Side-chain swaps in a minibinder against a Raineyella flavin reductase family protein

Target sequence, possibly one domain of the protein: MTDDARTDEQLGAEDFRAVFRRHAGGVAVVTAVGPDGPRGFTATSVVSVSVDPAYFAFSVNATSSSRAVIEAADGVVVNVLSAAQSDVAARFAAPAQDRFAGIATEVLPGGEIVLSGAVGWVQGRIEQRIDIAGSLLVIARAVRADLGPRAFPLVYVDHAYHRLSEDSRLR

Starting binder sequence, 71 residues: HSSSEEDGEFARALAEAEAQAREVIQRLIDQGIVKSEAGASRLMFLLLPPFYAEAAGLSPEDAGSFFSLDN

Modelled complex:
Amino acid sequence: MTDDARTDEQLGAEDFRAVFRRHAGGVAVVTAVGPDGPRGFTATSVVSVSVDPAYFAFSVNATSSSRAVIEAADGVVVNVLSAAQSDVAARFAAPAQDRFAGIATEVLPGGEIVLSGAVGWVQGRIEQRIDIAGSLLVIARAVRADLGPRAFPLVYVDHAYHRLSEDSRLR
Amino acid sequence: HSSSEEDGEFARALAEAEAQAREVIQRLIDQGIVKSEAGASRLMFLLLPPFYAEAAGLSPEDAGSFFSLDN
């Protein structure tokens, strides 16, 4: 009647989800070259894995419209978005026929696309695609990177885009 | 017991997902790709939602909305 080990150790789904809605994430657009032209999608799940050699990772949901392009691509670019690019982030997250229309880009030697205005970008070569319960974990080796214009990054938290600025800087 | 049954199922599915995610991470450690606890922890963040969806019988989209700031 007193303690139940299940009760003492159980985490409620609503409580767990509520905490992670307050976990702020950086915003990127991952681009790749497909057979019908460039493709891209907005992600808050791009992570660095190691520095030497440089590896990063991201995941693609089983139902993502970008799944097929990522399965076939040799390379990707991660474009780390600036605070001025919330409209770009929203565009690459929404259904759209031409996500690149009106967006300034640069083309790298491999054909991959850098979105102008990003605070930085990393070009990677995909080395592994690991099935994770129907989603795809992509492991990429970074082969080229650069910084873009000096700008504050775009942040996503609690279903909204936010920006950092000099006024939000703490010591 | 009726109020805690959904919480128990959530906790079990999350524990199963964590175990599967750790197995993937261990393979990447063995390959020399994951070299730090920080790298492993960042990968755990990517691995949990799809494994949780499988363990809980959810669609990937439902699990994604459960953890993810992405759509």

The target is a flavin reductase family protein from Raineyella. Its strands offer a nonpolar surface, including Val49, Tyr55, Ile130, Ile132, Leu137 and Ile139, which the binder covers with helices 1 and 2 and the loop between them. A target helix carrying Ala13, Phe16, Arg17 and Phe20 meets several binder phenylalanines, while the binder's C-terminal tail reaches target Tyr156. All structures and binding outcomes here are computed predictions, and none comes from an experiment.

Candidate 1. L69S puts a small polar residue in the binder's tail, where Leu69 rests against target Tyr156. The swap is predicted to diminish binding. Ser69 only grazes target Phe41, Thr42 and Ala43, and the binder shifts on the site. Serine probably offers too little nonpolar surface to hold the tail against the aromatic ring.

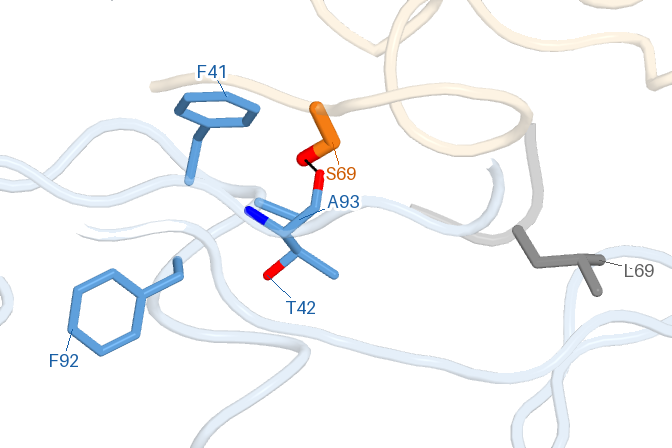
L69S near target Phe41, Thr42, Phe92 and Ala93, with the old binder overlaid on the new pose, the old side chain gray, the new one orange and target residues blue. Here and below, any dashes link polar atoms that lie close in one sampled model; the text goes by what most predictions agree on, which may be fewer bonds.

Candidate 2. Leu43 in binder helix 2 lies against target Val49 and Leu137, and L43Y makes it aromatic. Predicted binding is much weaker. The binder can no longer be placed reliably, so its new contacts are unknown. A likely cause is that the larger, hydroxyl-tipped ring does not fit between the helix and the target's strands.

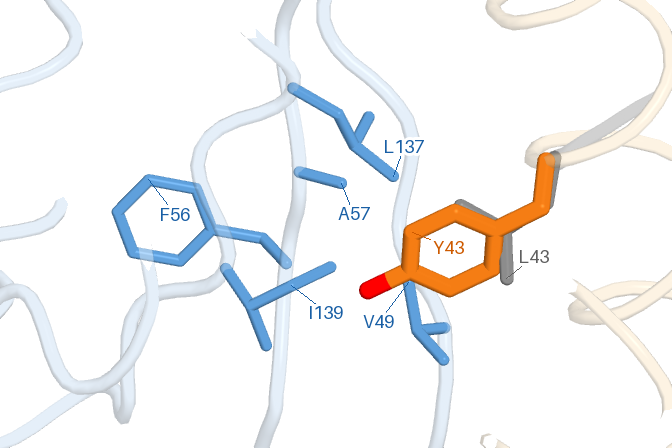
L43Y overlaid on the earlier pose, with target Val49, Leu137 and Ile139.

Candidate 3. L69Y replaces the tail leucine that touches target Tyr156 with tyrosine. This is predicted to diminish binding sharply. Tyr69 finds no lasting partner, the pose moves, and binder Pro50 leaves target Ile132 and Ser135. Taken with the serine result, this suggests that leucine's shape and nonpolar character matter more here than bulk.

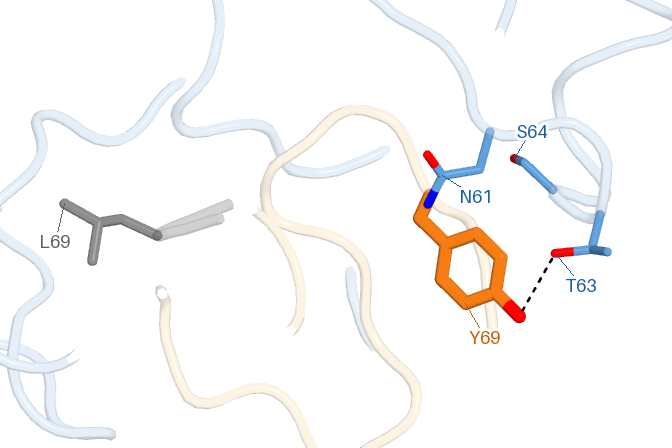
L69Y near target Asn61, Thr63 and Ser64, with the old binder overlaid on the new pose.

Candidate 4. A17F adds a ring to binder helix 1, where Ala17 has no consistent target contact. Predicted binding is weaker. Phe17 does reach target Ile132 and Ala133, but the binder moves, and its Asp7 and Phe10 lose contacts in the target's Leu11–Gly12 loop. The added packing seems to come at the expense of the existing fit.

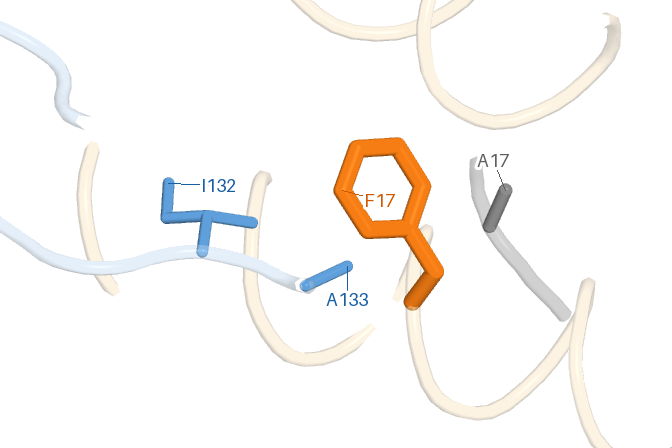
A17F beside target Ile132 and Ala133.

Candidate 5. Val24 in binder helix 1 touches target Ile130, and V24S trades it for serine. The result is far weaker predicted binding, with no dependable pose. A small hydroxyl group is probably a poor substitute for valine's methyl groups, since an isoleucine side chain offers it no hydrogen bond.

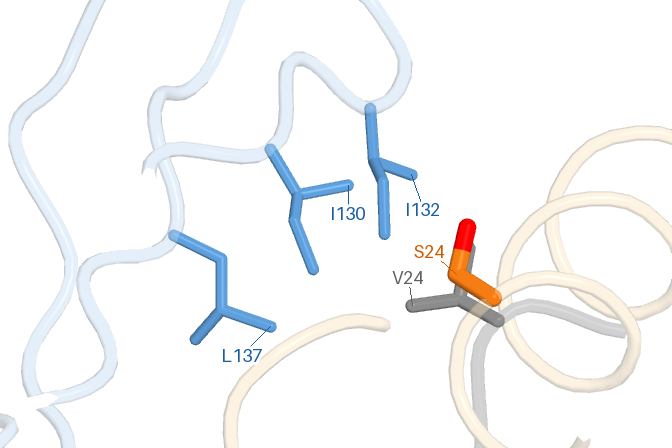
V24S with target Ile130, Ile132 and Leu137.

Candidate 6. A11I and I33L are made together. Binder Ala11 in helix 1 touches target Gln10, while the loop residue Ile33 sits against target Tyr55 and Ile139 and hydrogen-bonds through its backbone to target Ser50. The pair is predicted to diminish binding. Ile11 makes no stable contact, and Leu33 retains only Tyr55. Isoleucine's branching may suit position 33 better, although the effects of the two swaps cannot be separated.

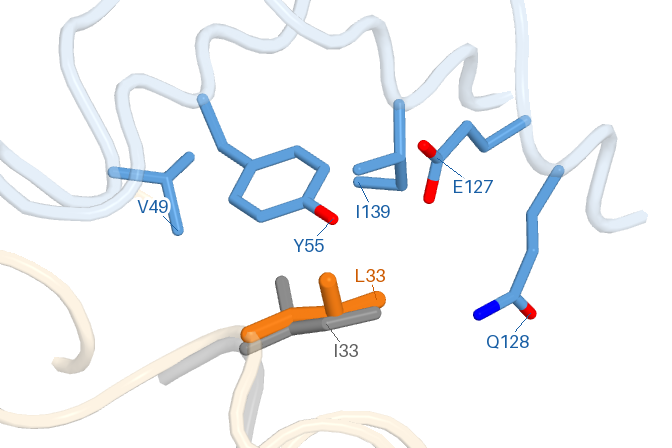
I33L with target Val49, Tyr55, Glu127, Gln128 and Ile139.

Candidate 7. I33L is now paired with F66M, altering both the isoleucine on target Tyr55 and Ile139 and the helix 3 ring on target Ala13 and Arg17. Predicted binding is weaker than for the running best, still the starting design. Leu33 again keeps just Tyr55, and Met66 keeps just Arg17. Both remain nonpolar, so a poorer match in shape at either position could be responsible.

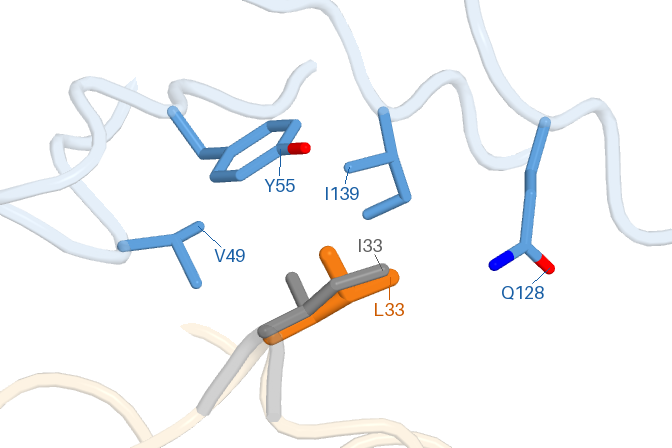
I33L with target Val49, Tyr55, Gln128 and Ile139.

Candidate 8. D70I removes a charge from the binder's tail, where Asp70 only brushes target Thr44. The swap is predicted to boost binding and is carried forward in the running best. Ile70 nestles against target Thr42, Thr44, Tyr156 and Tyr161, and its backbone hydrogen-bonds with Thr44, including a main-chain pairing. Tyrosine rings and threonine methyl groups can cradle a branched hydrocarbon, which plausibly holds the tail in place for those bonds.

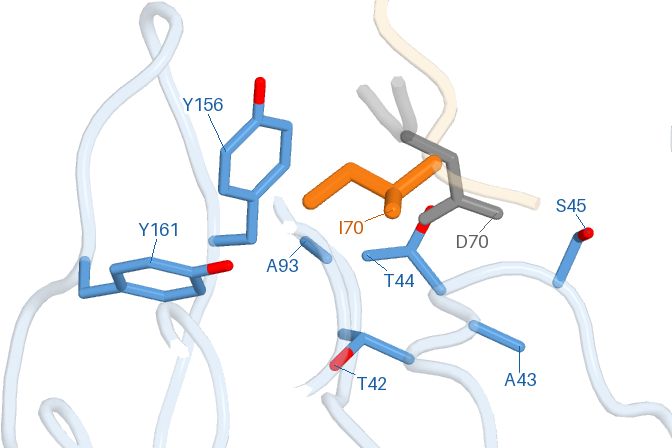
D70I with target Thr42, Thr44, Tyr156 and Tyr161.

Candidate 9. I33R puts a charge at the binder position facing target Tyr55 and Ile139, and E61F replaces a helix 3 glutamate that touches and hydrogen-bonds to target Thr63. Predicted binding is far weaker, and no reliable pose emerges. Burying arginine against nonpolar residues could be costly, as could losing the glutamate's hydrogen bond, but this candidate isolates neither.

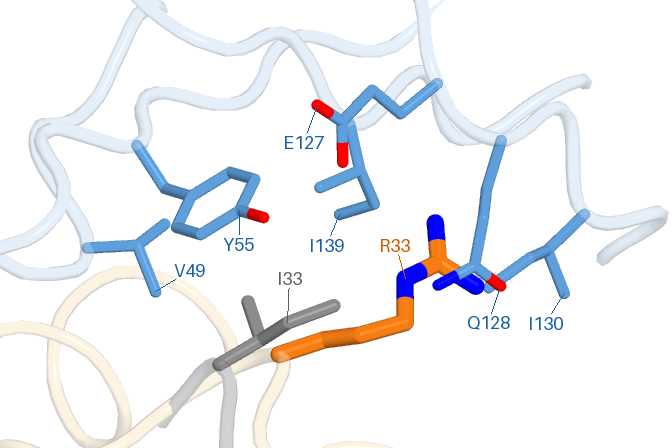
I33R overlaid on the earlier pose, with target Val49, Tyr55 and Ile139.

Candidate 10. Binder Ile70 lies among target Thr42, Thr44, Tyr156 and Tyr161, and I70R exchanges it for arginine. The change is predicted to diminish binding greatly. Arg70 has no lasting contact, the backbone bonds to Thr44 disappear, and the pose shifts. With aspartate and arginine both faring worse than isoleucine, this patch appears to prefer a nonpolar side chain to either charge.

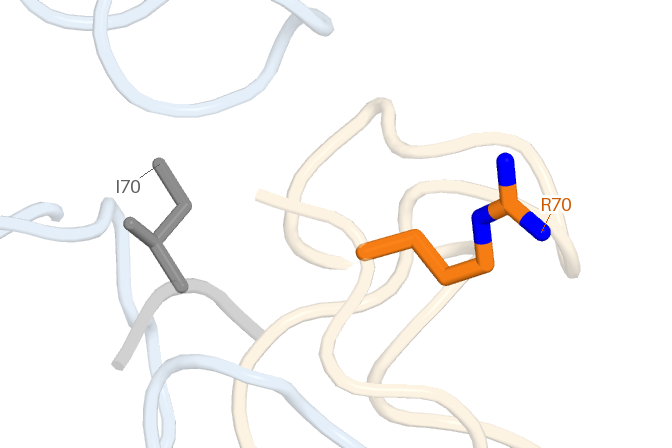
I70R with the old binder overlaid on the new pose and no target residue drawn.

Candidate 11. A11L enlarges binder Ala11, which has no steady partner in the running best. Predicted binding is essentially unchanged, and the swap is not kept. The new leucine touches target Gln10 and the target's own Leu11. These loop contacts may be too peripheral to add much.

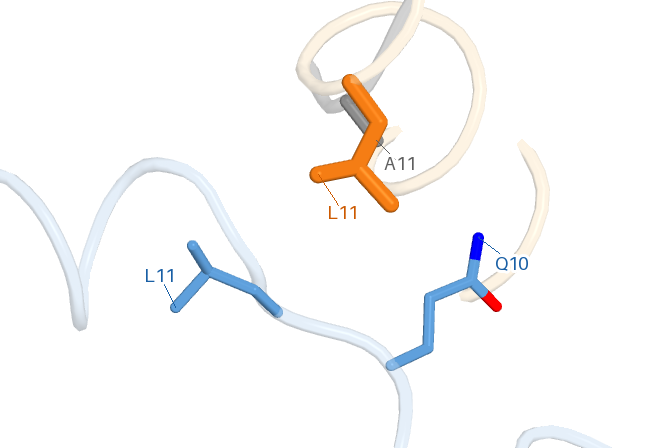
A11L beside target Gln10 and Leu11.

Candidate 12. I33N changes only the binder isoleucine that covers target Tyr55 and Ile139 and bonds through its backbone to target Ser50. Much weaker binding is predicted, and the binder's placement becomes uncertain. Asparagine is fairly close to isoleucine in size but polar, which points to a need for nonpolar packing here.

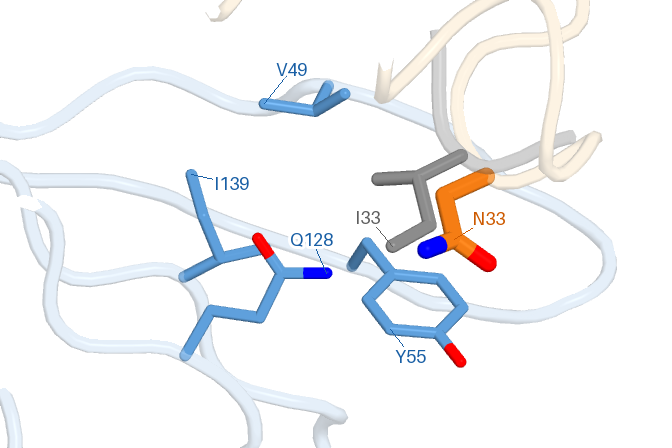
I33N with target Val49, Tyr55, Gln128 and Ile139.

Candidate 13. F66D puts aspartate in binder helix 3, where Phe66 now lies against target Ala13, Phe16 and Arg17. It is predicted to diminish binding severely. The binder repositions, leaving Asp66 in faint contact with target Thr42 and Ala93 and without a salt bridge to Arg17. The target helix seems to favor a broad nonpolar face over a complementary charge.

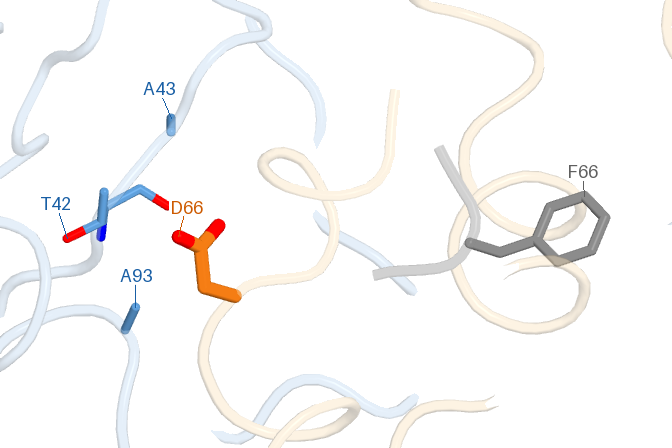
F66D near target Thr42, Ala43 and Ala93, with the old binder overlaid on the new pose.

Candidate 14. S4Y and L28V both fall in binder helix 1, where Ser4 skims target Gln10 and Leu28 meets target Ile139. Together they give weaker predicted binding. Tyr4 finds no stable partner, while Val28 still reaches Ile139. The shorter valine may fill the space less well, and it is less favorable in a helix, but the contacts do not settle which swap is responsible.

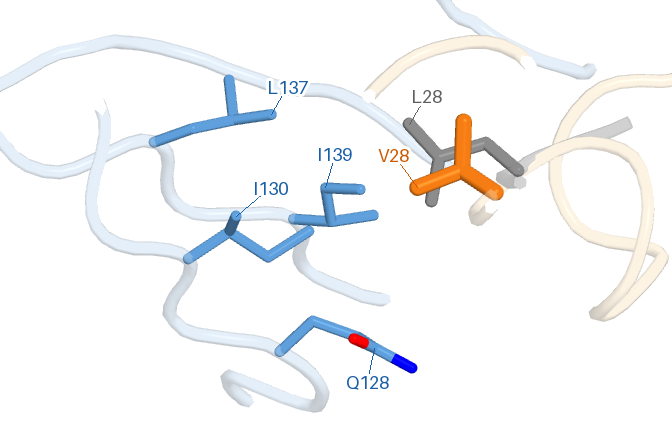
L28V with target Gln128, Ile130, Leu137 and Ile139.

Candidate 15. L28K places lysine at the binder position touching target Ile139, and I70V shortens the tail residue held by target Thr42, Thr44, Tyr156 and Tyr161. Predicted binding is far weaker, with no trustworthy pose to inspect. A charge on the nonpolar strand surface is the more drastic chemical change, though the trimmed tail residue may also contribute.

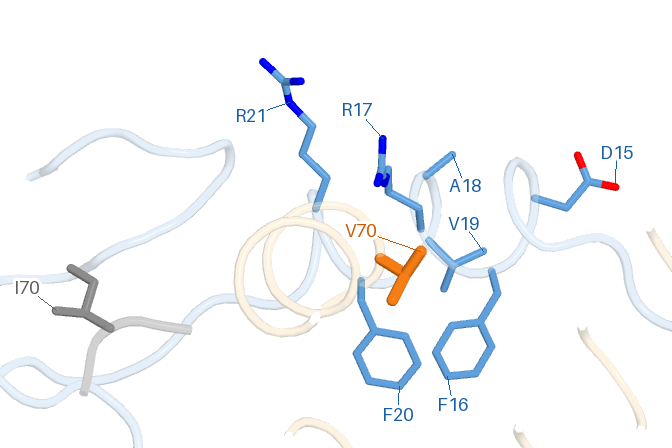
I70V overlaid on the earlier pose, with target Phe16, Arg17, Phe20 and Arg21.

Candidate 16. F10I and R42I introduce isoleucines into binder helices 1 and 2. Phe10 spans target Leu11, Gly12, Ala13 and Phe16, while Arg42 leans on target Val47 and hydrogen-bonds to target Ser48. The combination is predicted to diminish binding substantially. Ile10 merely grazes target Gln10, and Ile42 keeps Val47 but loses the bonds to Ser48. Isoleucine has neither the ring's reach nor arginine's hydrogen-bond donors, and either loss could matter.

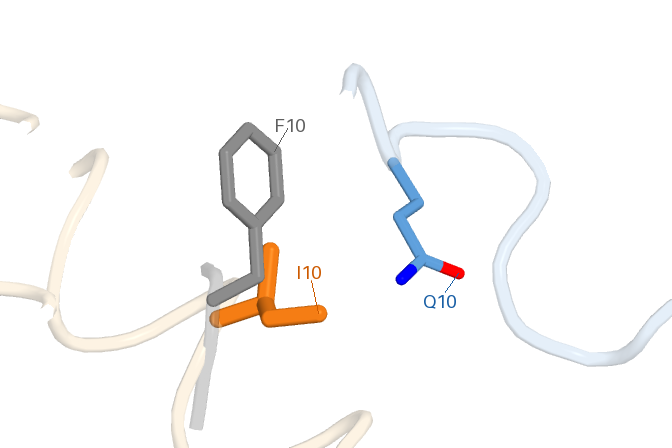
F10I near target Gln10, with the old binder overlaid on the new pose.

Candidate 17. G39A and G64N replace two binder glycines: Gly39 in helix 2 scarcely reaches target Val49, and Gly64 in helix 3 has no regular contact. Predicted binding is stronger, and both swaps join the running best. Ala39 sets its methyl group against Val49, and Asn64 hydrogen-bonds to target Asn61. Binder Asn71 also gains a bond to target Ser45, while the backbone bond from binder Ile33 to target Ser50 is lost and so appears dispensable. Filling a small gap, adding a polar partner and stiffening the helices may each help, but neither swap is tested alone.

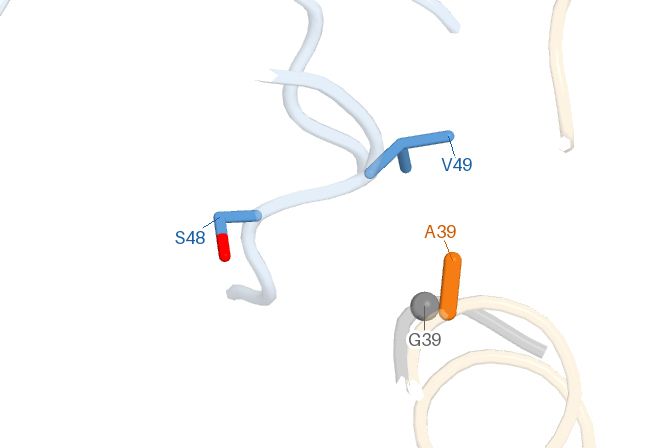
G39A beside target Ser48 and Val49.

Candidate 18. L46M alters the helix 2 leucine lying on target Ser45, Ala57, Phe58, Ser59 and Leu137, and S68G removes a tail hydroxyl that bonds to target His159 and the backbone of target Arg21. Predicted binding stays about level, so the running best stands. Met46 keeps most of the leucine's contacts, whereas Gly68 only brushes target Phe20, Tyr156 and His159. Methionine may be an adequate substitute and the serine's bonds worth little, or the two effects may cancel.

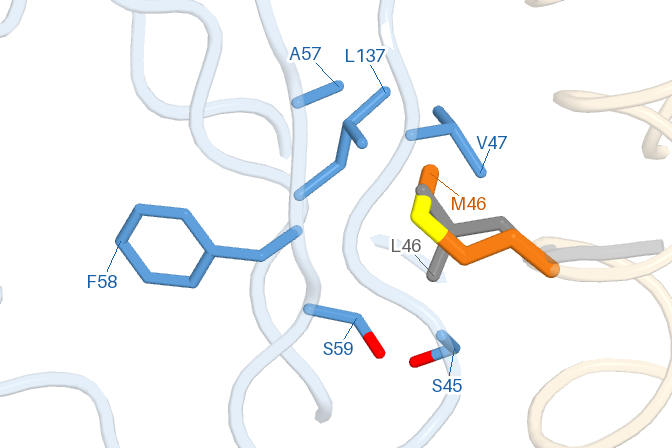
L46M with target Ser45, Ala57, Phe58, Ser59 and Leu137.

The best design overall is candidate 17, which carries G39A, G64N and D70I. Its predicted binding is far stronger than that of the starting design, and its interface is modelled with confidence.

Final binder sequence: HSSSEEDGEFARALAEAEAQAREVIQRLIDQGIVKSEAAASRLMFLLLPPFYAEAAGLSPEDANSFFSLIN

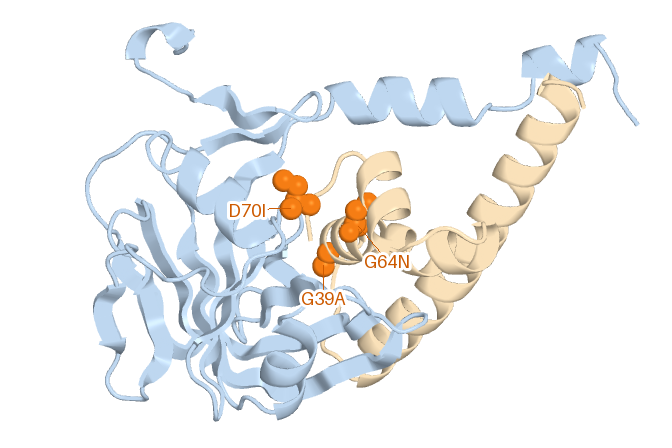
The whole final complex, with the target pale blue, the binder pale orange and the side chains that differ from the start as orange spheres.

Against this target, the predictions favor closely fitted aliphatic side chains over the strands: binder Val24 on target Ile130, Leu28 on target Ile139, Ile33 on target Tyr55, and Leu43 on target Val49. At the target helix they favor aromatic rings around Phe16, most clearly binder Phe66 and, on the evidence of a paired swap, binder Phe10. In the tail they favor keeping Leu69 and placing isoleucine at position 70, where it can pack against target Tyr156 and Tyr161 while its backbone pairs with target Thr44. Alanine at binder position 39 and asparagine at 64 are favored as a pair, and binder Arg42 is a reasonable polar partner to retain for target Ser48.

The predictions disfavor polar or charged residues at binder positions 24, 33, 66 and 70, and probably at 28. They also disfavor the aromatic replacements tried at 17, 43 and 69, which move the binder or leave its placement uncertain. New contacts appear most useful where they engage a loosely held part of the binder while preserving the fit it already has.